Student: How does a minibinder grip an exposed strand, where backbone groups need hydrogen-bond partners and greasy side chains lie beside charged ones? That is the problem at this site on SoxY, a sulfur oxidation protein from Hyphomicrobiales.

The target is: MSLTRRHMLTRTIGTAACALALLAPKRMQAADGVQDFVWRLTGRAATPSDRLRLMMPAEFSTGYTVPMDISIDSPMTKSDHVKSVRVFAPKNPLVEVAQFHFVPERSLPRVSTRVRLAAPQHVVALAEMSDGSLLMAKAWVTVATNGCL

The starting binder is: VDEKEFNYVIQQLKEQFKEGEPPKGIAAIPWPGDPENYIRFYPLGKPVDVNNREELEKVAREVLEAIQ

The two are predicted to dock like this:
Amino acid sequence: MSLTRRHMLTRTIGTAACALALLAPKRMQAADGVQDFVWRLTGRAATPSDRLRLMMPAEFSTGYTVPMDISIDSPMTKSDHVKSVRVFAPKNPLVEVAQFHFVPERSLPRVSTRVRLAAPQHVVALAEMSDGSLLMAKAWVTVATNGCL
Amino acid sequence: VDEKEFNYVIQQLKEQFKEGEPPKGIAAIPWPGDPENYIRFYPLGKPVDVNNREELEKVAREVLEAIQ
């Protein structure tokens, strides 16, 4: 079981999960950057873009319910729309904290909601566009430690 | 599209837009195979009129297309 850690419920690789990733020397940087995080999570490269705006307070008094506004520059037509936005908090126990699915010609290309953040971190948003491109935005949020968990 | 999935979406929309709630028109539809307590959100722009059969069925098909 080449990808099995200790006790995996998932069965072994049925497909060619390249068990031997090109394992370069151990990373020398603590900051792999958001691109490495996105690649490890999705297997795709994402393009930082101001077409995707992730708006969150730089500081918030509690991590239990942090405001988050997302906006995508898109006409929301059948041929040109945002399909989905996935939101990740890398320091949370459950890293993917939200997934929004937009309906062309019905949805507005924006969301206003609240998310739980377990620690100060970069929140990462990925927008999949109808043309297959993957846009990225990030925001740093500091949350009060007494509001975590 | 699977008729079972279509009927599931219909029922979810009916439950969530009773009496015009929620007013922002966001449906929270749990989906089989998602992690426990994880819910996919569908910002629909406005509440769905669940008493309008044509609108309800149209929205349900659109949601199914969006979940791919």

Tutor: We can compare each variant with the baseline, the best design so far. All structures and outcomes here are computed predictions rather than measurements. Residues we number up to 68 are the binder's, and higher ones are the target's.

Student: Ala66, in the binder's second helix, grazes target His101, Phe102 and Val103. Does A66Q make association less stable?

Tutor: Yes, predicted association becomes less stable. No reliable pose emerges, but glutamine may be too large here.

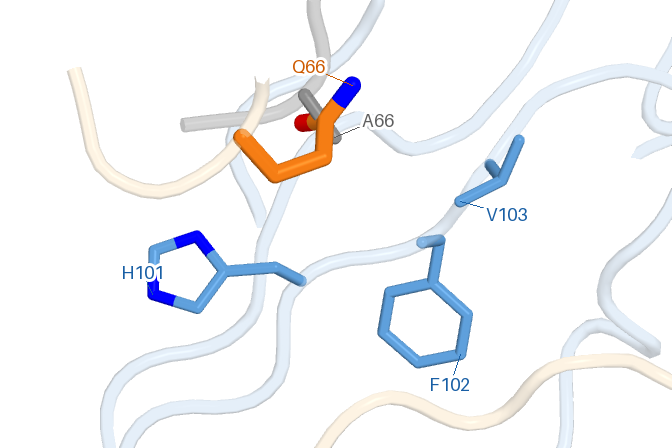
A66Q near target His101, Phe102 and Val103, with the old side chain gray, the new one orange and target residues blue. In every panel, a dashed line is a polar contact in that particular model; the text goes by what most predictions agree on, which may be fewer bonds.

Student: Tyr42, on the second strand, rests against His101. What does Y42S do to the interaction?

Tutor: It tightens the predicted interaction and joins the baseline. Serine hardly reaches His101, but Gly45 gains a backbone hydrogen bond with Arg106. Removing the ring may let the neighboring backbone settle closer.

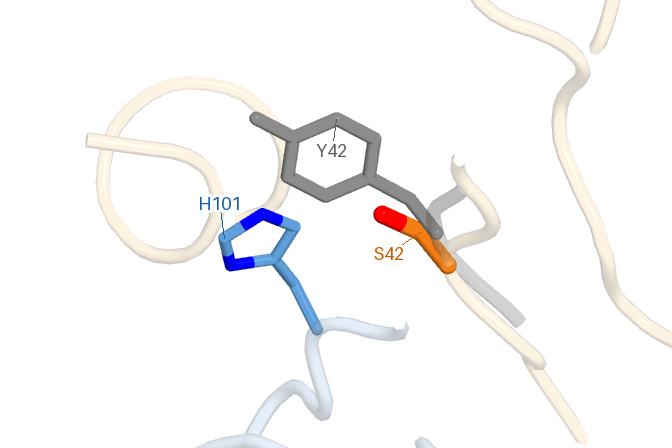
Y42S beside target His101.

Student: In the helix, Glu62 lies against Arg106 in a salt bridge, and Ile67 contacts His101. Is E62Q with I67L an upgrade?

Tutor: No, a predicted downgrade, with an uncertain pose. Losing the salt bridge is a plausible cause, though I67L could contribute.

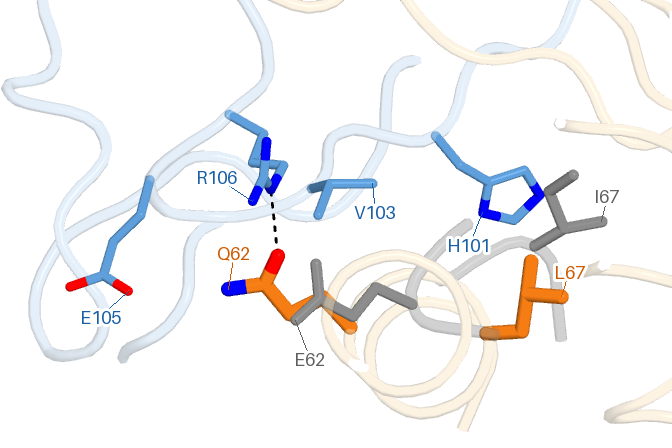
E62Q and I67L with target His101, Val103, Glu105 and Arg106.

Student: Val59, also helical, leans on Arg106. Does V59E destabilize the association?

Tutor: Yes, modelled association is far less stable, with no dependable pose. An acid near arginine sounds attractive, but this position may need a compact nonpolar group.

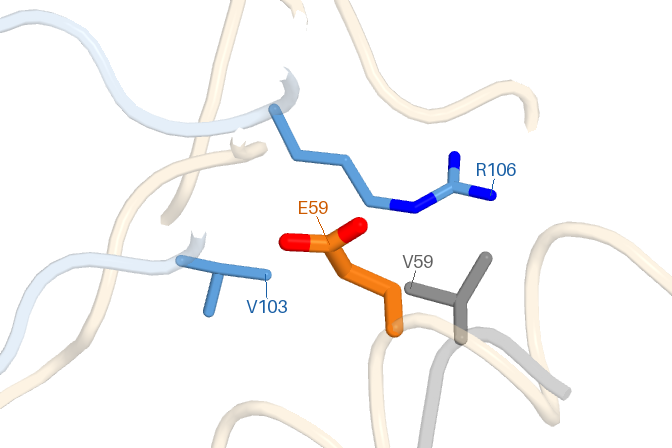
V59E laid onto the earlier pose, near target Val103 and Arg106.

Student: Phe41 pairs its strand backbone with Gln99 and His101 and touches Phe100 and Thr113, while Glu62 bridges to Arg106. What do F41K and E62Y do?

Tutor: They greatly loosen the predicted interaction, leaving the pose unresolved. An aromatic contact and a charge pair are removed together, so neither can be blamed alone.

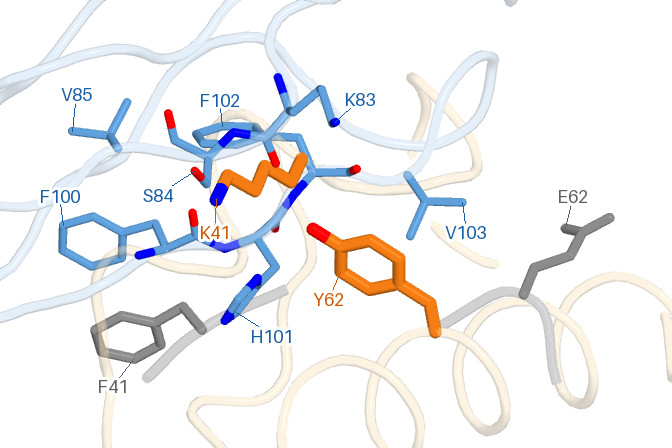
F41K and E62Y laid onto the earlier pose, with target residues including Phe100, His101 and Phe102.

Student: In this baseline, Ala66 touches Val103 and its backbone hydrogen-bonds to His101. Is A66E an upgrade?

Tutor: No, a large computed downgrade, without a trustworthy pose. Both longer replacements suggest limited room, and charge may add a penalty.

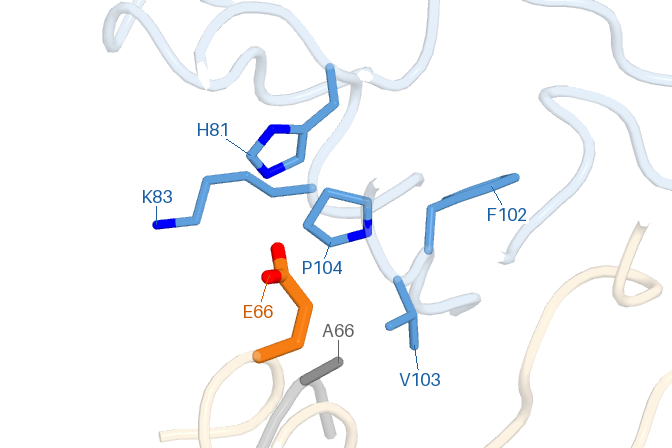
A66E near target His81, Lys83, Phe102, Val103 and Pro104.

Student: Ile26 sits in a loop with no consistent target contact. Does I26Q make association less stable?

Tutor: No, predicted association becomes far more stable, and the mutation is kept. Gln26 rests on Leu108 and hydrogen-bonds to the backbone of Leu108 and Arg110, while Arg40 gains a hydrogen bond to His101. The amide probably anchors the loop in a way a hydrocarbon cannot.

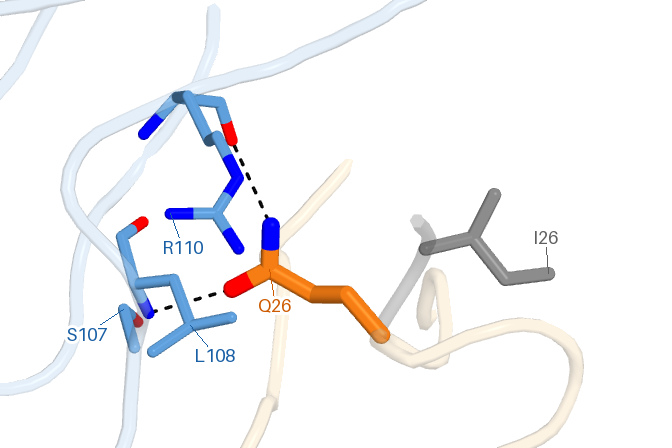
I26Q with target Ser107, Leu108 and Arg110.

Student: Loop residue Lys46 lies against Arg106 and shares a backbone hydrogen bond with it, and Glu62 supplies the salt bridge. What happens with K46N and E62R?

Tutor: The modelled interaction loosens sharply, and no pose is convincing. Arg62 might repel Arg106, although its effect cannot be separated from that of K46N.

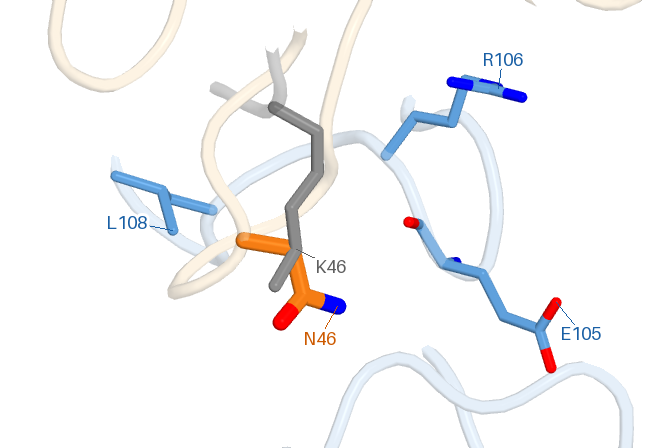
K46N laid onto the earlier pose, near target Glu105, Arg106 and Leu108.

Student: Tyr38, just before the second strand, covers Glu96, Val97 and Ala98 and hydrogen-bonds to Gln99. Is Y38H an upgrade?

Tutor: No, a major predicted downgrade. His38 holds no steady contact and the binder shifts. Arg40 gains backbone pairing with His101, but Ile39 loses its pairing with Val97 and Gln99. Tyrosine's longer reach may hold this end of the strand in place.

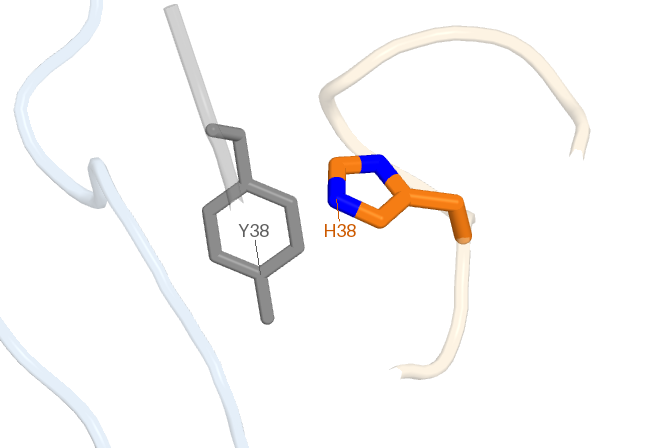
Y38H with the old binder laid onto the new pose and no target residue close enough to draw.

Student: Gln26 touches Leu108 and bonds to the backbone there and at Arg110. Does Q26M destabilize the association?

Tutor: Yes, it is expected to be much less stable. Methionine only brushes Arg110, Val111 and Ser112, and new contacts from Pro35 and Lys46 do not compensate. Its size resembles glutamine's, which points to the amide as the useful feature.

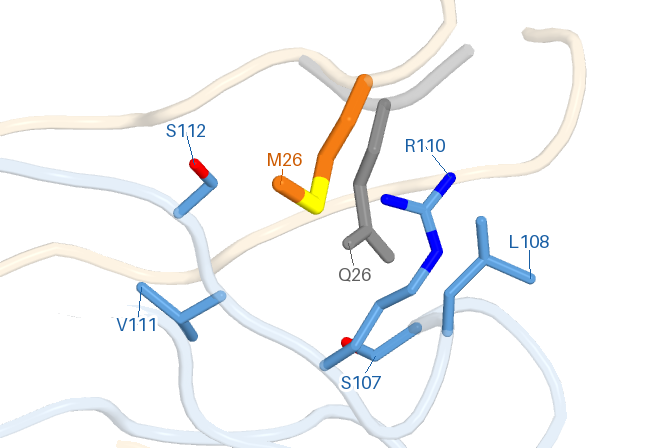
Q26M with target Ser107, Leu108, Arg110, Val111 and Ser112.

Student: Back to Val59, against Arg106. What does V59L do?

Tutor: It loosens the predicted interaction considerably. Leucine still meets Arg106, but the binder moves, and Tyr38 leaves Glu96, Val97 and Ala98 while Gln26 and Arg40 find new contacts. The extra bulk may push the interface out of alignment.

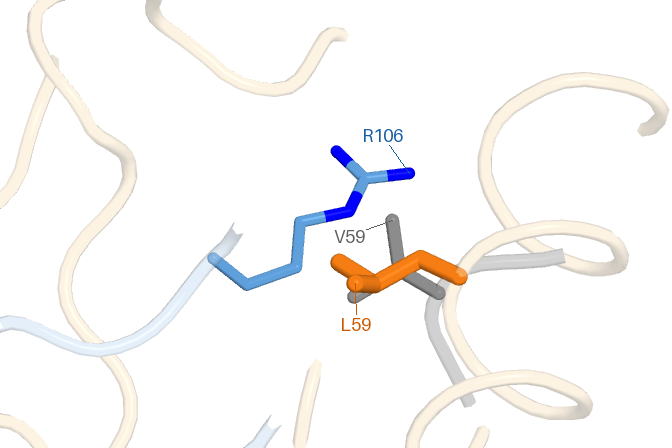
V59L beside target Arg106.

Student: Is V59S, at that same Arg106 contact, an upgrade?

Tutor: No, a steep downgrade in the prediction. Serine hydrogen-bonds to Arg106, while Arg40 loses its bond to His101. Taken with glutamate and leucine, this suggests that both valine's shape and its nonpolar character matter.

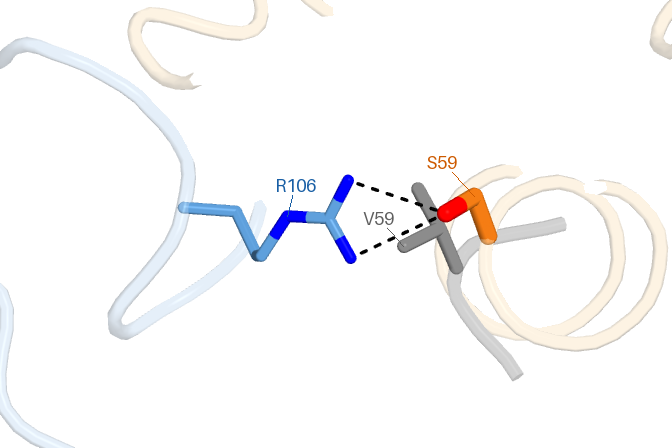
V59S beside target Arg106.

Student: On the strand, Ser42 hydrogen-bonds to the His101 backbone. Pro43 contacts Phe102 and Val111, and its backbone bonds to Ser107. Do S42V and P43L make association less stable?

Tutor: No, computed association becomes more stable, and both enter the baseline. Val42 rests on His101, while Leu43 keeps proline's contacts and adds a backbone hydrogen bond with His101. Leucine has the backbone NH that proline lacks, and valine suits strands, so either or both may help.

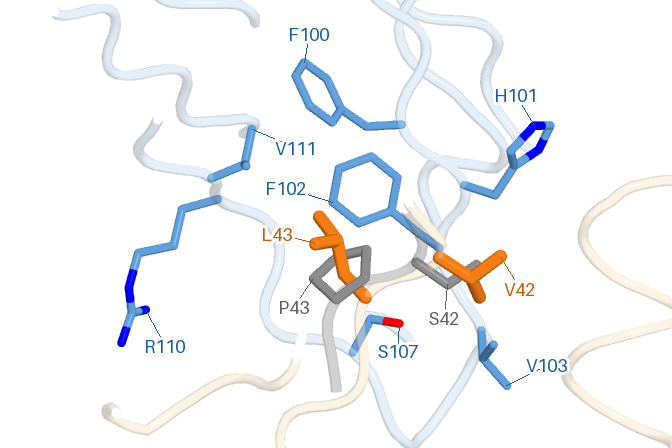
S42V and P43L with target residues including His101, Phe102, Ser107 and Val111.

Student: Leu44 ends the strand against Val103 and Arg106, and helical Lys58 sits near that arginine's like charge. What do L44Q and K58E do?

Tutor: They loosen the modelled interaction severely. The binder shifts, Gln44 meets Leu108, Glu58 has no lasting contact, and Gln26 loses its hold. Losing leucine's packing may outweigh any relief of repulsion, but the two effects are entangled.

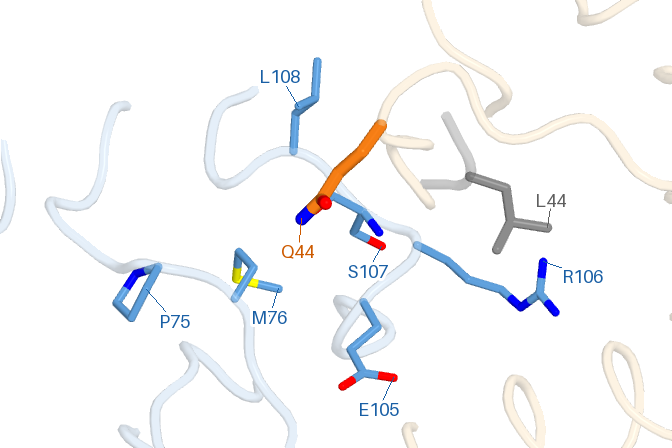
L44Q with the old binder laid onto the new pose, near target residues including Arg106, Ser107 and Leu108.

Student: Ile39 pairs its strand backbone with Val97 and Gln99 and touches Ala98, Phe100 and Thr113. Is I39R an upgrade?

Tutor: No, more of a predicted sidegrade, so Ile39 stays. Arginine keeps the Gln99 pairing, touches Val97 and bonds to its backbone. Gains at Arg40 and Leu43 may offset packing lost at Pro35 and Tyr38.

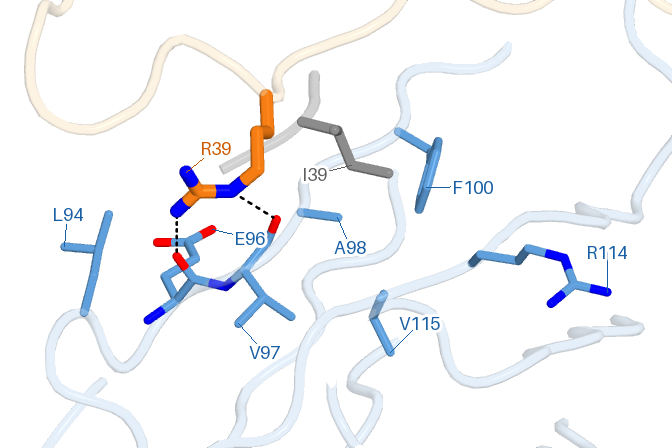
I39R with target residues including Val97, Ala98 and Phe100.

Student: Glu19 is in a loop with no persistent target contact. Does E19D make association less stable?

Tutor: No, predicted stability is about the same, and the baseline stands. Asp19 makes no steady contact either, as seems reasonable for a similar acid away from the interface. A few contacts change elsewhere, with no clear link to it.

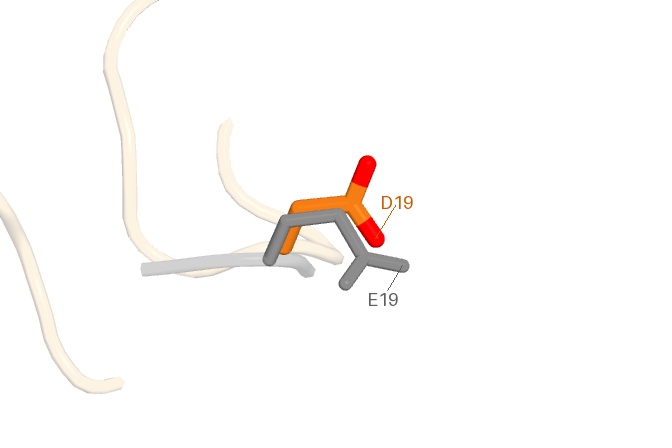
E19D, with no target residue close enough to draw.

Student: Which design comes out best overall?

Tutor: The one carrying I26Q, Y42V and P43L relative to the start. It is predicted to bind far better, with a confidently modelled interface.

Its sequence is: VDEKEFNYVIQQLKEQFKEGEPPKGQAAIPWPGDPENYIRFVLLGKPVDVNNREELEKVAREVLEAIQ

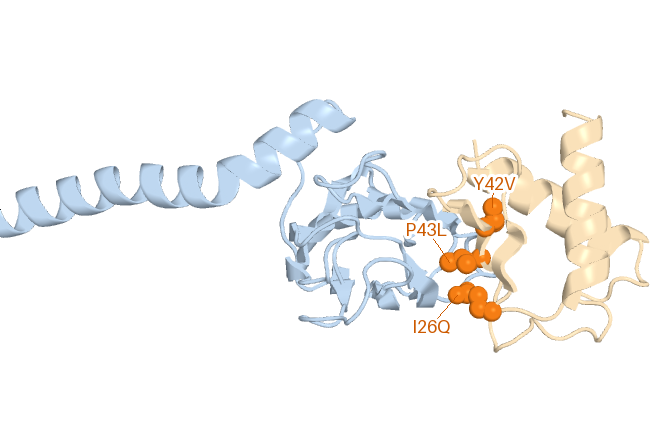
The final complex, with the target pale blue, the binder pale orange and side chains that differ from the start as orange spheres.

Student: So what does this target want from a binder?

Tutor: The predictions favor a strand whose backbone pairs with target Val97, Gln99 and His101 through binder positions 39, 41 and 43. They favor tyrosine at 38 and nonpolar side chains from 41 to 44, with something smaller than tyrosine at 42, while 39 tolerates arginine. Glutamine at 26 ties a loop to the target backbone. Around target Arg106, they favor backbone bonds from 45 and 46, valine at 59 and probably glutamate at 62.

They disfavor glutamine or glutamate at 66, histidine at 38, losing the amide at 26, and larger or polar residues at 59. Replacing Phe41, Leu44 or Glu62 also looks risky, though that evidence comes only from rounds with paired mutations.